# Shaping an antibody against Plasmodium falciparum thioredoxin 2

On the thioredoxin domain of Plasmodium falciparum thioredoxin 2, this antibody Fv covers a tryptophan-bearing loop, a helical stretch of mixed charge, and a loop where a lysine sits among hydrophobic residues. All structures and outcomes here are predicted by a model, not measured in an experiment.

Target: LRMFKKVPRLQQNGSNIINGVNMKNTVIVLYFFAKWCQACTMQSTEMDKLQKYYGKRIYLLKVDLDKNESLARKFSVKSLPTIILLKNKTMLARKDHFVSSNDLIALIKKHL

Starting Fv: VH: QVQLQESGPGLVKPSETLSLTCTVSGFSGEELVIHWVRQAPGKGLEWLGVIDDKGDTSYNTPFTSRLTISVDTSKNQFSLKLSSVTAADTAVYYCAREFFGYFAHWGQGTLVTVSS VL: EIVLTQSPDFQSVTPKEKVTITCRASQSVGAYLHWYQQKPDQSPKLLIKHASVLVSGIPSRFSGSGSGTDFTLTINSLEAEDAATYYCQQGHSDLWTFGQGTKLEIK

The two are predicted to dock like this:
Amino acid sequence: LRMFKKVPRLQQNGSNIINGVNMKNTVIVLYFFAKWCQACTMQSTEMDKLQKYYGKRIYLLKVDLDKNESLARKFSVKSLPTIILLKNKTMLARKDHFVSSNDLIALIKKHL
Amino acid sequence: QVQLQESGPGLVKPSETLSLTCTVSGFSGEELVIHWVRQAPGKGLEWLGVIDDKGDTSYNTPFTSRLTISVDTSKNQFSLKLSSVTAADTAVYYCAREFFGYFAHWGQGTLVTVSS
Amino acid sequence: EIVLTQSPDFQSVTPKEKVTITCRASQSVGAYLHWYQQKPDQSPKLLIKHASVLVSGIPSRFSGSGSGTDFTLTINSLEAEDAATYYCQQGHSDLWTFGQGTKLEIK
């Protein structure tokens, strides 16, 4: 039996855009990264490809771990990169390692 | 705010087992990775071992035969047992919470003296 | 085992001067090298995480640099309150180790 946890409120330094954006039926992609994370250079390139492919059909949030440690703890982020898919406050999927844009595209397609 | 507190006897006889408890509070249900670190008087920090809240452990090599770290998840308590102690085991014992390889949260430490 | 060797073991320093402490790892730890300050009868206090990221609430006179095997902690203008012992620590593998410590005193 799989249980989906309530989605924590998302915030980034200097921005309240997340609080004011209507997220109804939109796939939100949380991408946790840090400047000291070697694999994150490659992952960021894949996230750019993902954004290009889906455009406005997804909402990509790049979350700097060092500026958002409390949020990372709320999502139990223990390694980087971590990518979490959310829709309507429900966690759809979680990847706690490098994942290609092609794999993310296929994964998101299941929930559009 | 995560808080850690060590407790246990301050005096242990040689050859006996040192037993300590780390009680963790102030967290919101996130998973915990707890380390034990000790410091002999006037000496540096020495890593002993680690446990997660699923009970998976790793021990520093010199301690593998004498050290047991365990967890009671119902009480959020992490225990350390060090057997066959000698005067060389006299130290302040700390528990600390790991996040991405570093320790931002430490207990206050508890001194354990091994003496007859 | 990854051995961390700090230099110097001890340094007596005049206030307002720049202090540099080094930590050398016996094999690469990438950026997984962290710095702590410890005053007598206190728990260690994290200063710098992942080689160069200053922890919130730590004065900006503290900085860290390096990657791989060679790391540096710098205090750019020493204050009297900075008299303490400083440790580097790594957790790159499934083993964690500390450097032997560097004691700073104020002249």
């Amino acid at each position: 039996l799989r249980m989906f946890k309530k989605v924590p409120r998302l915030q980034q330094n200097g921005s309240n855009i997340i609080n004011g954006v209507n997220m109804k039926n939109t796939v939100i992609v949380l991408y946790f990264f840090a400047k000291w994370c070697q694999a994150c250079t490659m992952q960021s390139t894949e996230m750019d490809k993902l954004q290009k492919y889906y455009g406005k059909r997804i909402y990509l949030l790049k979350v700097d771990l060092d500026k958002n440690e409390s949020l990372a703890r709320k999502f139990s982020v223990k390694s980087l990169p971590t990518i979490i898919l959310l829709k309507n406050k429900t966690m759809l999927a979680r990847k706690d390692h490098f994942v290609s844009s092609n794999d993310l595209i296929a994964l998101i397609k299941k929930h559009l | 705010q995560v808080q850690l507190q060590e407790s246990g006897p301050g005096l242990v006889k040689p050859s006996e087992t040192l037993s300590l408890t780390c009680t963790v509070s102030g967290f919101s249900g996130e998973e915990l990775v707890i380390h034990w670190v000790r410091q002999a008087p006037g000496k540096g920090l020495e890593w002993l071992g680690v446990i997660d809240d699923k009970g998976d452990t790793s021990y520093n090599t010199p301690f593998t035969s004498r050290l047991t770290i365990s967890v009671d998840t119902s009480k959020n308590q992490f225990s350390l047992k060090l057997s066959s102690v000698t005067a060389a085991d006299t130290a302040v014992y700390y528990c600390a919470r790991e996040f991405f390889g570093y320790f931002a949260h430490w207990g206050q430490g508890t001194l354990v003296t091994v003496s007859s | 085992e990854i051995v961390l060797t700090q230099s110097p073991d001890f340094q007596s320093v005049t206030p307002k001067e720049k202090v540099t402490i080094t930590c050398r790892a016996s094999q690469s730890v990438g950026a997984y090298l962290h710095w702590y300050q410890q005053k007598p009868d206190q728990s260690p206090k994290l200063l710098i995480k992942h080689a160069s990221v200053l922890v919130s609430g730590i004065p900006s006179r503290f900085s860290g640099s390096g990657s791989g095997t060679d790391f540096t902690l710098t205090i750019n203008s020493l204050e009297a309150e900075d008299a303490a012992t400083y440790y580097c620590q790594q957790g790159h593998s499934d083993l964690w180790t500390f450097g032997q410590g560097t004691k700073l005193e104020i002249k």

Numbering runs sequentially along each chain, without an antibody scheme. At the start, heavy-chain Phe100 rests against target Trp36, Leu65 and the loop from Val77 to Leu80, while the light chain meets target Trp36, Asp66 and Glu69. Each round mutates the best design so far, called the reference, and is compared with it.

## The rim near target Asp66 and Lys78

Round 1, light-chain V53K, ranks lower than the reference and is dropped. In CDR-L2, Val53 lies against target Asp66. Lysine might seem a natural partner for that acid, but the model cannot place the mutant reliably, so no new contacts are available to explain the result.

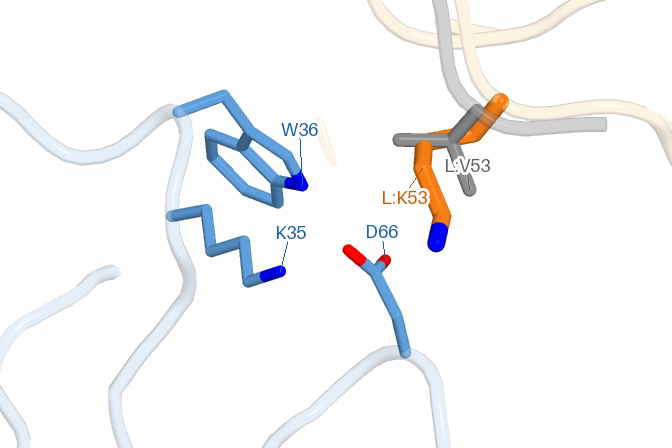
Light-chain V53K, with the old side chain gray, the new one orange, and target Lys35, Trp36 and Asp66 blue. Only one of the repeated predictions is pictured each time, with dashes for its possible hydrogen bonds; a bond that most other predictions lack is treated as absent in the text.

In round 2, heavy-chain E31L + A104D ranks higher and becomes the reference. In CDR-H1, Leu31 gives up glutamate's salt bridge to target Lys78 and only grazes that residue and Ser76, while heavy-chain Asp53 takes up a bridge to the lysine. In CDR-H3, Asp104 pairs with target Arg73, where alanine has no lasting contact. The mutations arrive together, so neither earns the credit alone.

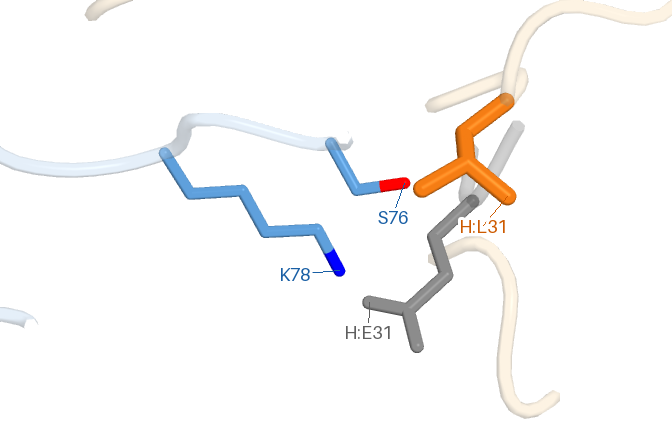
Heavy-chain E31L beside target Ser76 and Lys78.

## The CDR3 loops

Round 3 brings heavy-chain F99Y, which is more likely to bind, by the model, and is kept. Like phenylalanine, Tyr99 leans on target Leu65 and Arg73, although packing against Glu69 is absent in this pose. Its hydroxyl adds a hydrogen bond to the backbone of target Val77, which probably anchors the ring between helix and loop.

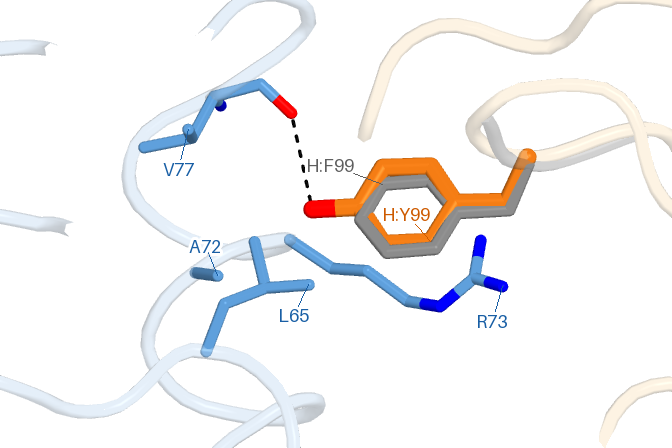
Heavy-chain F99Y among target Leu65, Ala72, Arg73 and Val77, with the old binder superimposed on the new pose.

Heavy-chain Y102K + light-chain L95P ranks higher in round 4, and both mutations carry forward. Heavy-chain Lys102 replaces tyrosine's hydrogen bond to target Glu69 with a salt bridge, a plausible match for this acidic patch. Light-chain position 95 has no stable contact before or after, but proline could contribute by stiffening CDR-L3. Elsewhere, light-chain Lys49 settles against target Asp66, and light-chain Tyr32 leaves target Trp36.

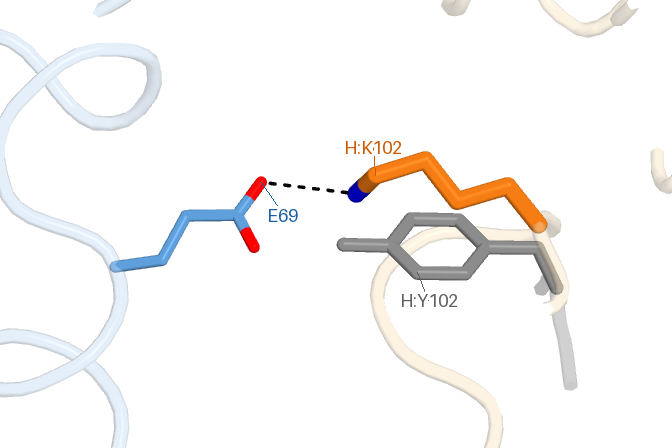
Heavy-chain Y102K next to target Glu69.

Round 5, light-chain D94T, ranks slightly higher and joins the reference. Neither side chain holds a contact with the target, so any effect is presumably indirect. Light-chain Tyr32 returns to target Trp36, and heavy-chain Tyr99 now also presses against target Val77.

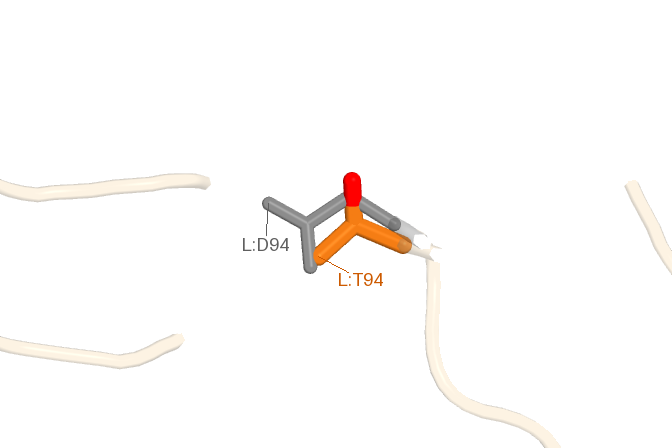
Light-chain D94T, with no target residue near enough to draw.

## The heavy chain along target Arg73 to Lys78

In round 6, heavy-chain L31Q ranks about level, so leucine stays. Glutamine exchanges leucine's packing against target Lys78 for hydrogen bonds to Ser76 and Lys78. Meanwhile, packing is lost between heavy-chain Glu30 and target Arg73, and between heavy-chain Tyr99 and target Val77. The polar gains may simply balance those losses.

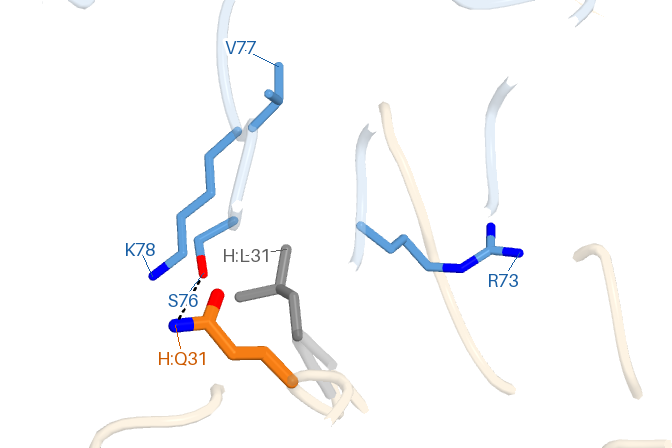
Heavy-chain L31Q with target Arg73, Ser76, Val77 and Lys78.

Round 7, heavy-chain K54E + D104A, leaves the ranking essentially unchanged and is not adopted. In CDR-H2, Glu54 turns a like-charge encounter with target Lys78 into a salt bridge. Heavy-chain Ala104 loses the bridge to target Arg73 but also removes a negative charge near target Glu69. Heavy-chain Asp53 gains a bridge to target Arg2, while heavy-chain Glu30 and Tyr99 lose the same packing as in round 6. Opposing effects may cancel.

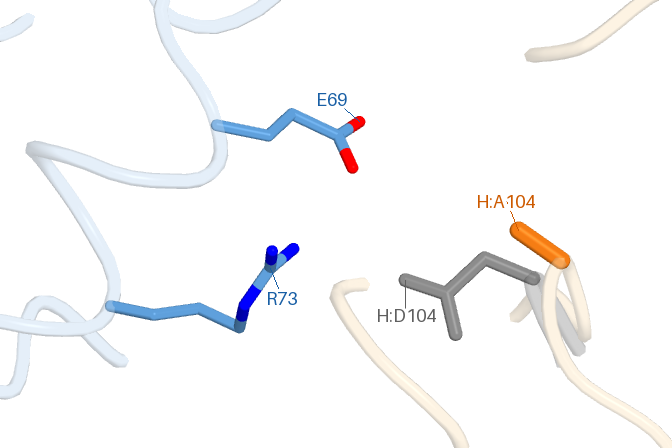
Heavy-chain D104A near target Glu69 and Arg73.

The reversal in round 8, heavy-chain Y99F, is slightly less likely to bind, by the model, and tyrosine remains. Phenylalanine still touches target Leu65, Glu69, Ala72 and Arg73, but loses both the packing and the backbone hydrogen bond at Val77. Other contacts shift too, yet this agrees with round 3 in suggesting that the hydroxyl helps.

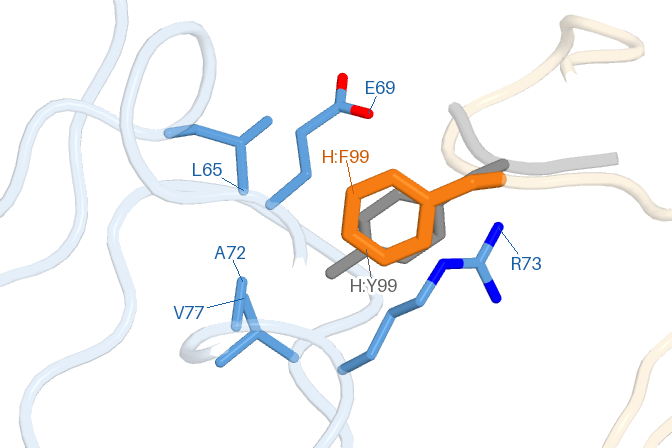
Heavy-chain Y99F among target Leu65, Glu69, Ala72, Arg73 and Val77.

## Around target Trp36

Light-chain S52W roughly ties with the reference in round 9 and is set aside. In CDR-L2, serine only brushes target Lys35, whereas tryptophan lies against Lys35 and Trp36. However, light-chain Tyr32 loses target Trp36, and heavy-chain Tyr99 loses packing with target Ala72 and Val77. The larger side chain seems to redistribute contact without a net benefit.

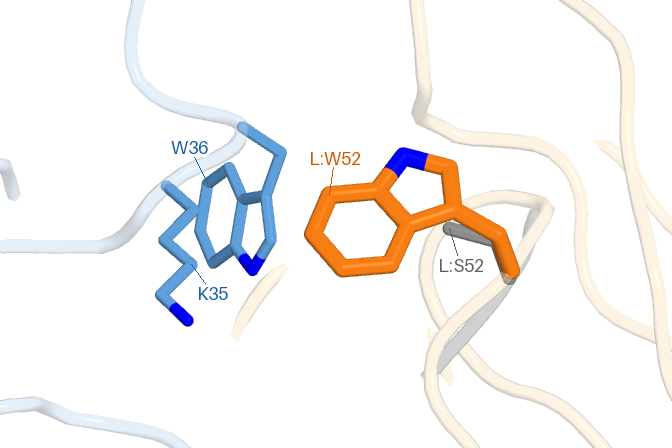
Light-chain S52W beside target Lys35 and Trp36.

Round 10, heavy-chain F100M + light-chain S52Y, ranks lower and is discarded. Methionine reaches the same target residues as phenylalanine. Light-chain Tyr52 goes beyond serine's faint touch on target Lys35, packing against Trp36 and hydrogen-bonding to its backbone. The heavy chain gains contacts at the target's N-terminus, but its Tyr99 loses some packing, and light-chain Lys49 loses a hydrogen bond to the backbone of target Asp66. A rigid ring may fill the hydrophobic patch better than flexible methionine, though either mutation could be responsible.

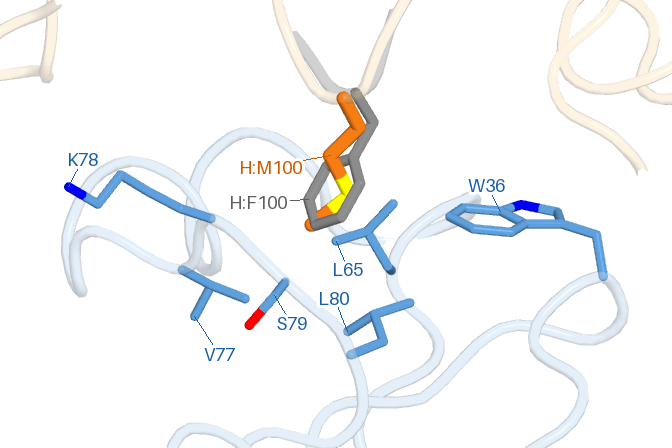
Heavy-chain F100M among target Trp36, Leu65, Val77, Lys78, Ser79 and Leu80.

## The charged helix and neighbouring loop

In round 11, heavy-chain D104G ranks higher and becomes the reference. Aspartate bridges to target Arg73 but sits near the like-charged Glu69, while glycine has no persistent contact. Heavy-chain Leu31 now packs against target Arg73 and shares a backbone-to-backbone hydrogen bond with it, and heavy-chain Glu30 reaches target Lys74. Removing the side chain may relieve repulsion and let CDR-H1 settle, outweighing the lost salt bridge.

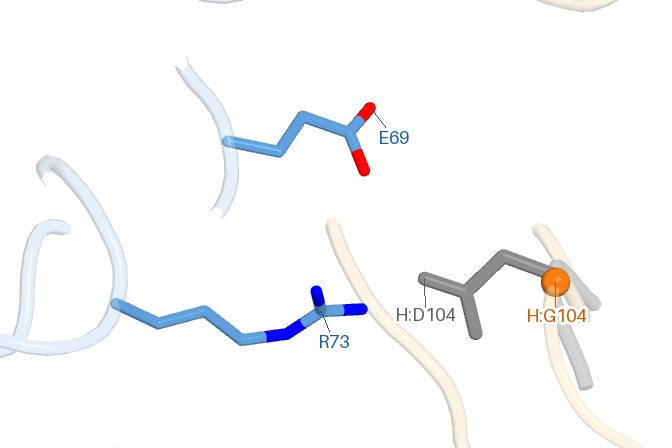
Heavy-chain D104G near target Glu69 and Arg73.

Round 12, heavy-chain K54E + Y99F, is about as likely to bind as the reference, by the model, and is not kept. Glutamate removes the positive charge near target Lys78 but this time scarcely reaches that residue. Phenylalanine again keeps the helix contacts and loses those with target Val77.

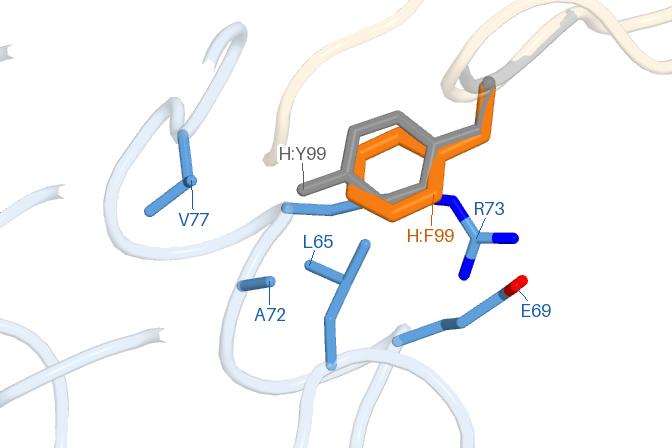
Heavy-chain Y99F with target Leu65, Glu69, Ala72, Arg73 and Val77.

On its own in round 13, heavy-chain K54E ranks lower, so lysine stays. The like-charge pairing again gives way to only a glancing contact with target Lys78. Heavy-chain Leu31 gains target Ser76, but the CDR-H1 contacts acquired in round 11 disappear, which may explain the drop. Those losses are not seen in round 12, suggesting that this mutation's effect depends on its companions.

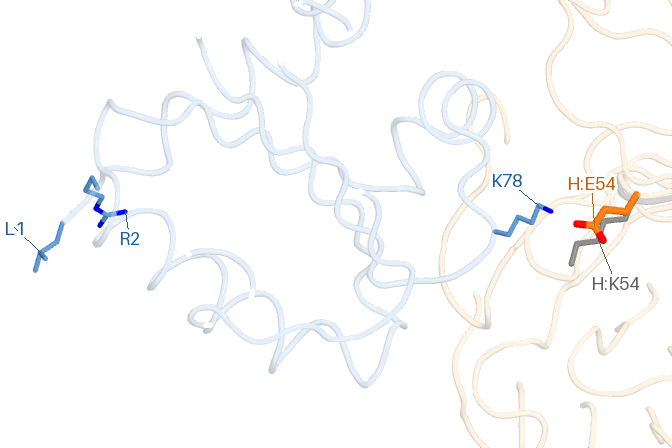
Heavy-chain K54E with target Leu1, Arg2 and Lys78.

Round 14, heavy-chain F27V + light-chain K49R, ranks about the same, and the reference stands. Heavy-chain position 27 has no settled target contact either way. In the light-chain framework, Arg49 reproduces lysine's packing and backbone hydrogen bond at target Asp66 and its salt bridge to Glu69, consistent with a conservative swap. Heavy-chain Glu30 gains contact with target Ser70, perhaps offset by heavy-chain Lys102 nearing the like-charged target Arg73 and light-chain Ala31 leaving target Trp36.

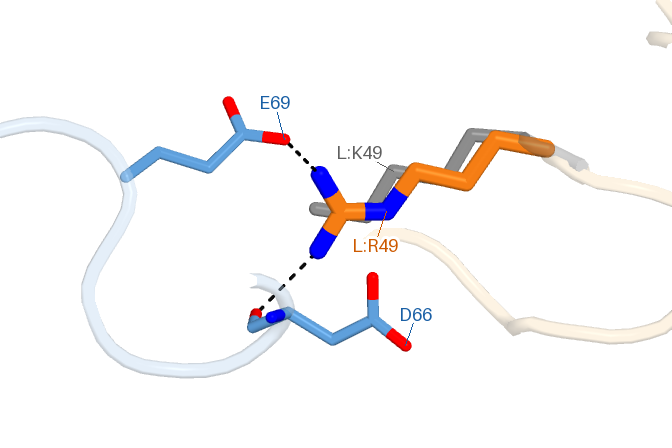
Light-chain K49R beside target Asp66 and Glu69.

## The whole interface

The best design is the round 11 reference, which ranks far higher than the start and has a confidently predicted interface. It carries heavy-chain E31L + F99Y + Y102K + A104G and light-chain D94T + L95P.

Final Fv: VH: QVQLQESGPGLVKPSETLSLTCTVSGFSGELLVIHWVRQAPGKGLEWLGVIDDKGDTSYNTPFTSRLTISVDTSKNQFSLKLSSVTAADTAVYYCAREYFGKFGHWGQGTLVTVSS VL: EIVLTQSPDFQSVTPKEKVTITCRASQSVGAYLHWYQQKPDQSPKLLIKHASVLVSGIPSRFSGSGSGTDFTLTINSLEAEDAATYYCQQGHSTPWTFGQGTKLEIK

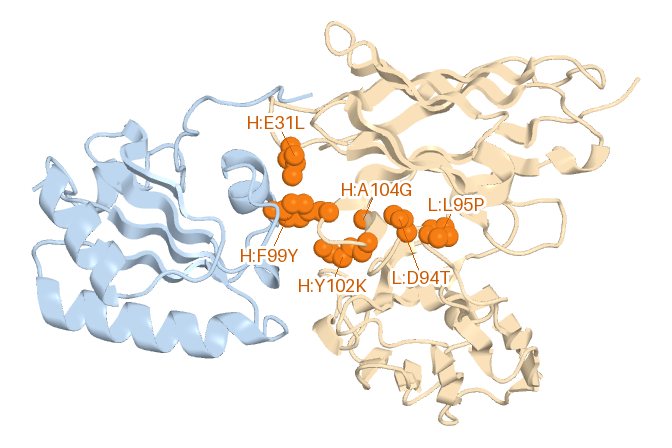
The final complex, with the target pale blue, the binder pale orange, and side chains that differ from the start as orange spheres.

The predictions favor an aromatic core in CDR-H3. Heavy-chain Phe100 covers target Trp36, Leu65 and the Val77 to Leu80 loop, while heavy-chain Tyr99 lies along the helix and offers its hydroxyl to the target's Val77 backbone. Positive side chains at heavy-chain 102 and light-chain 49 suit target Glu69, with light-chain Val53 against target Asp66 and light-chain Ala31 and His50 against target Trp36.

At the edge, the favored arrangement has glycine at heavy-chain 104, heavy-chain Glu30 and Leu31 against target Arg73, and heavy-chain Asp53 paired with target Lys78. Extra bulk at light-chain 52 brings no predicted gain. The predictions argue against lysine at light-chain 53, heavy-chain K54E alone, and heavy-chain F100M + light-chain S52Y. On this surface of mixed charges, a possible salt bridge appears worthwhile only when the surrounding packing survives.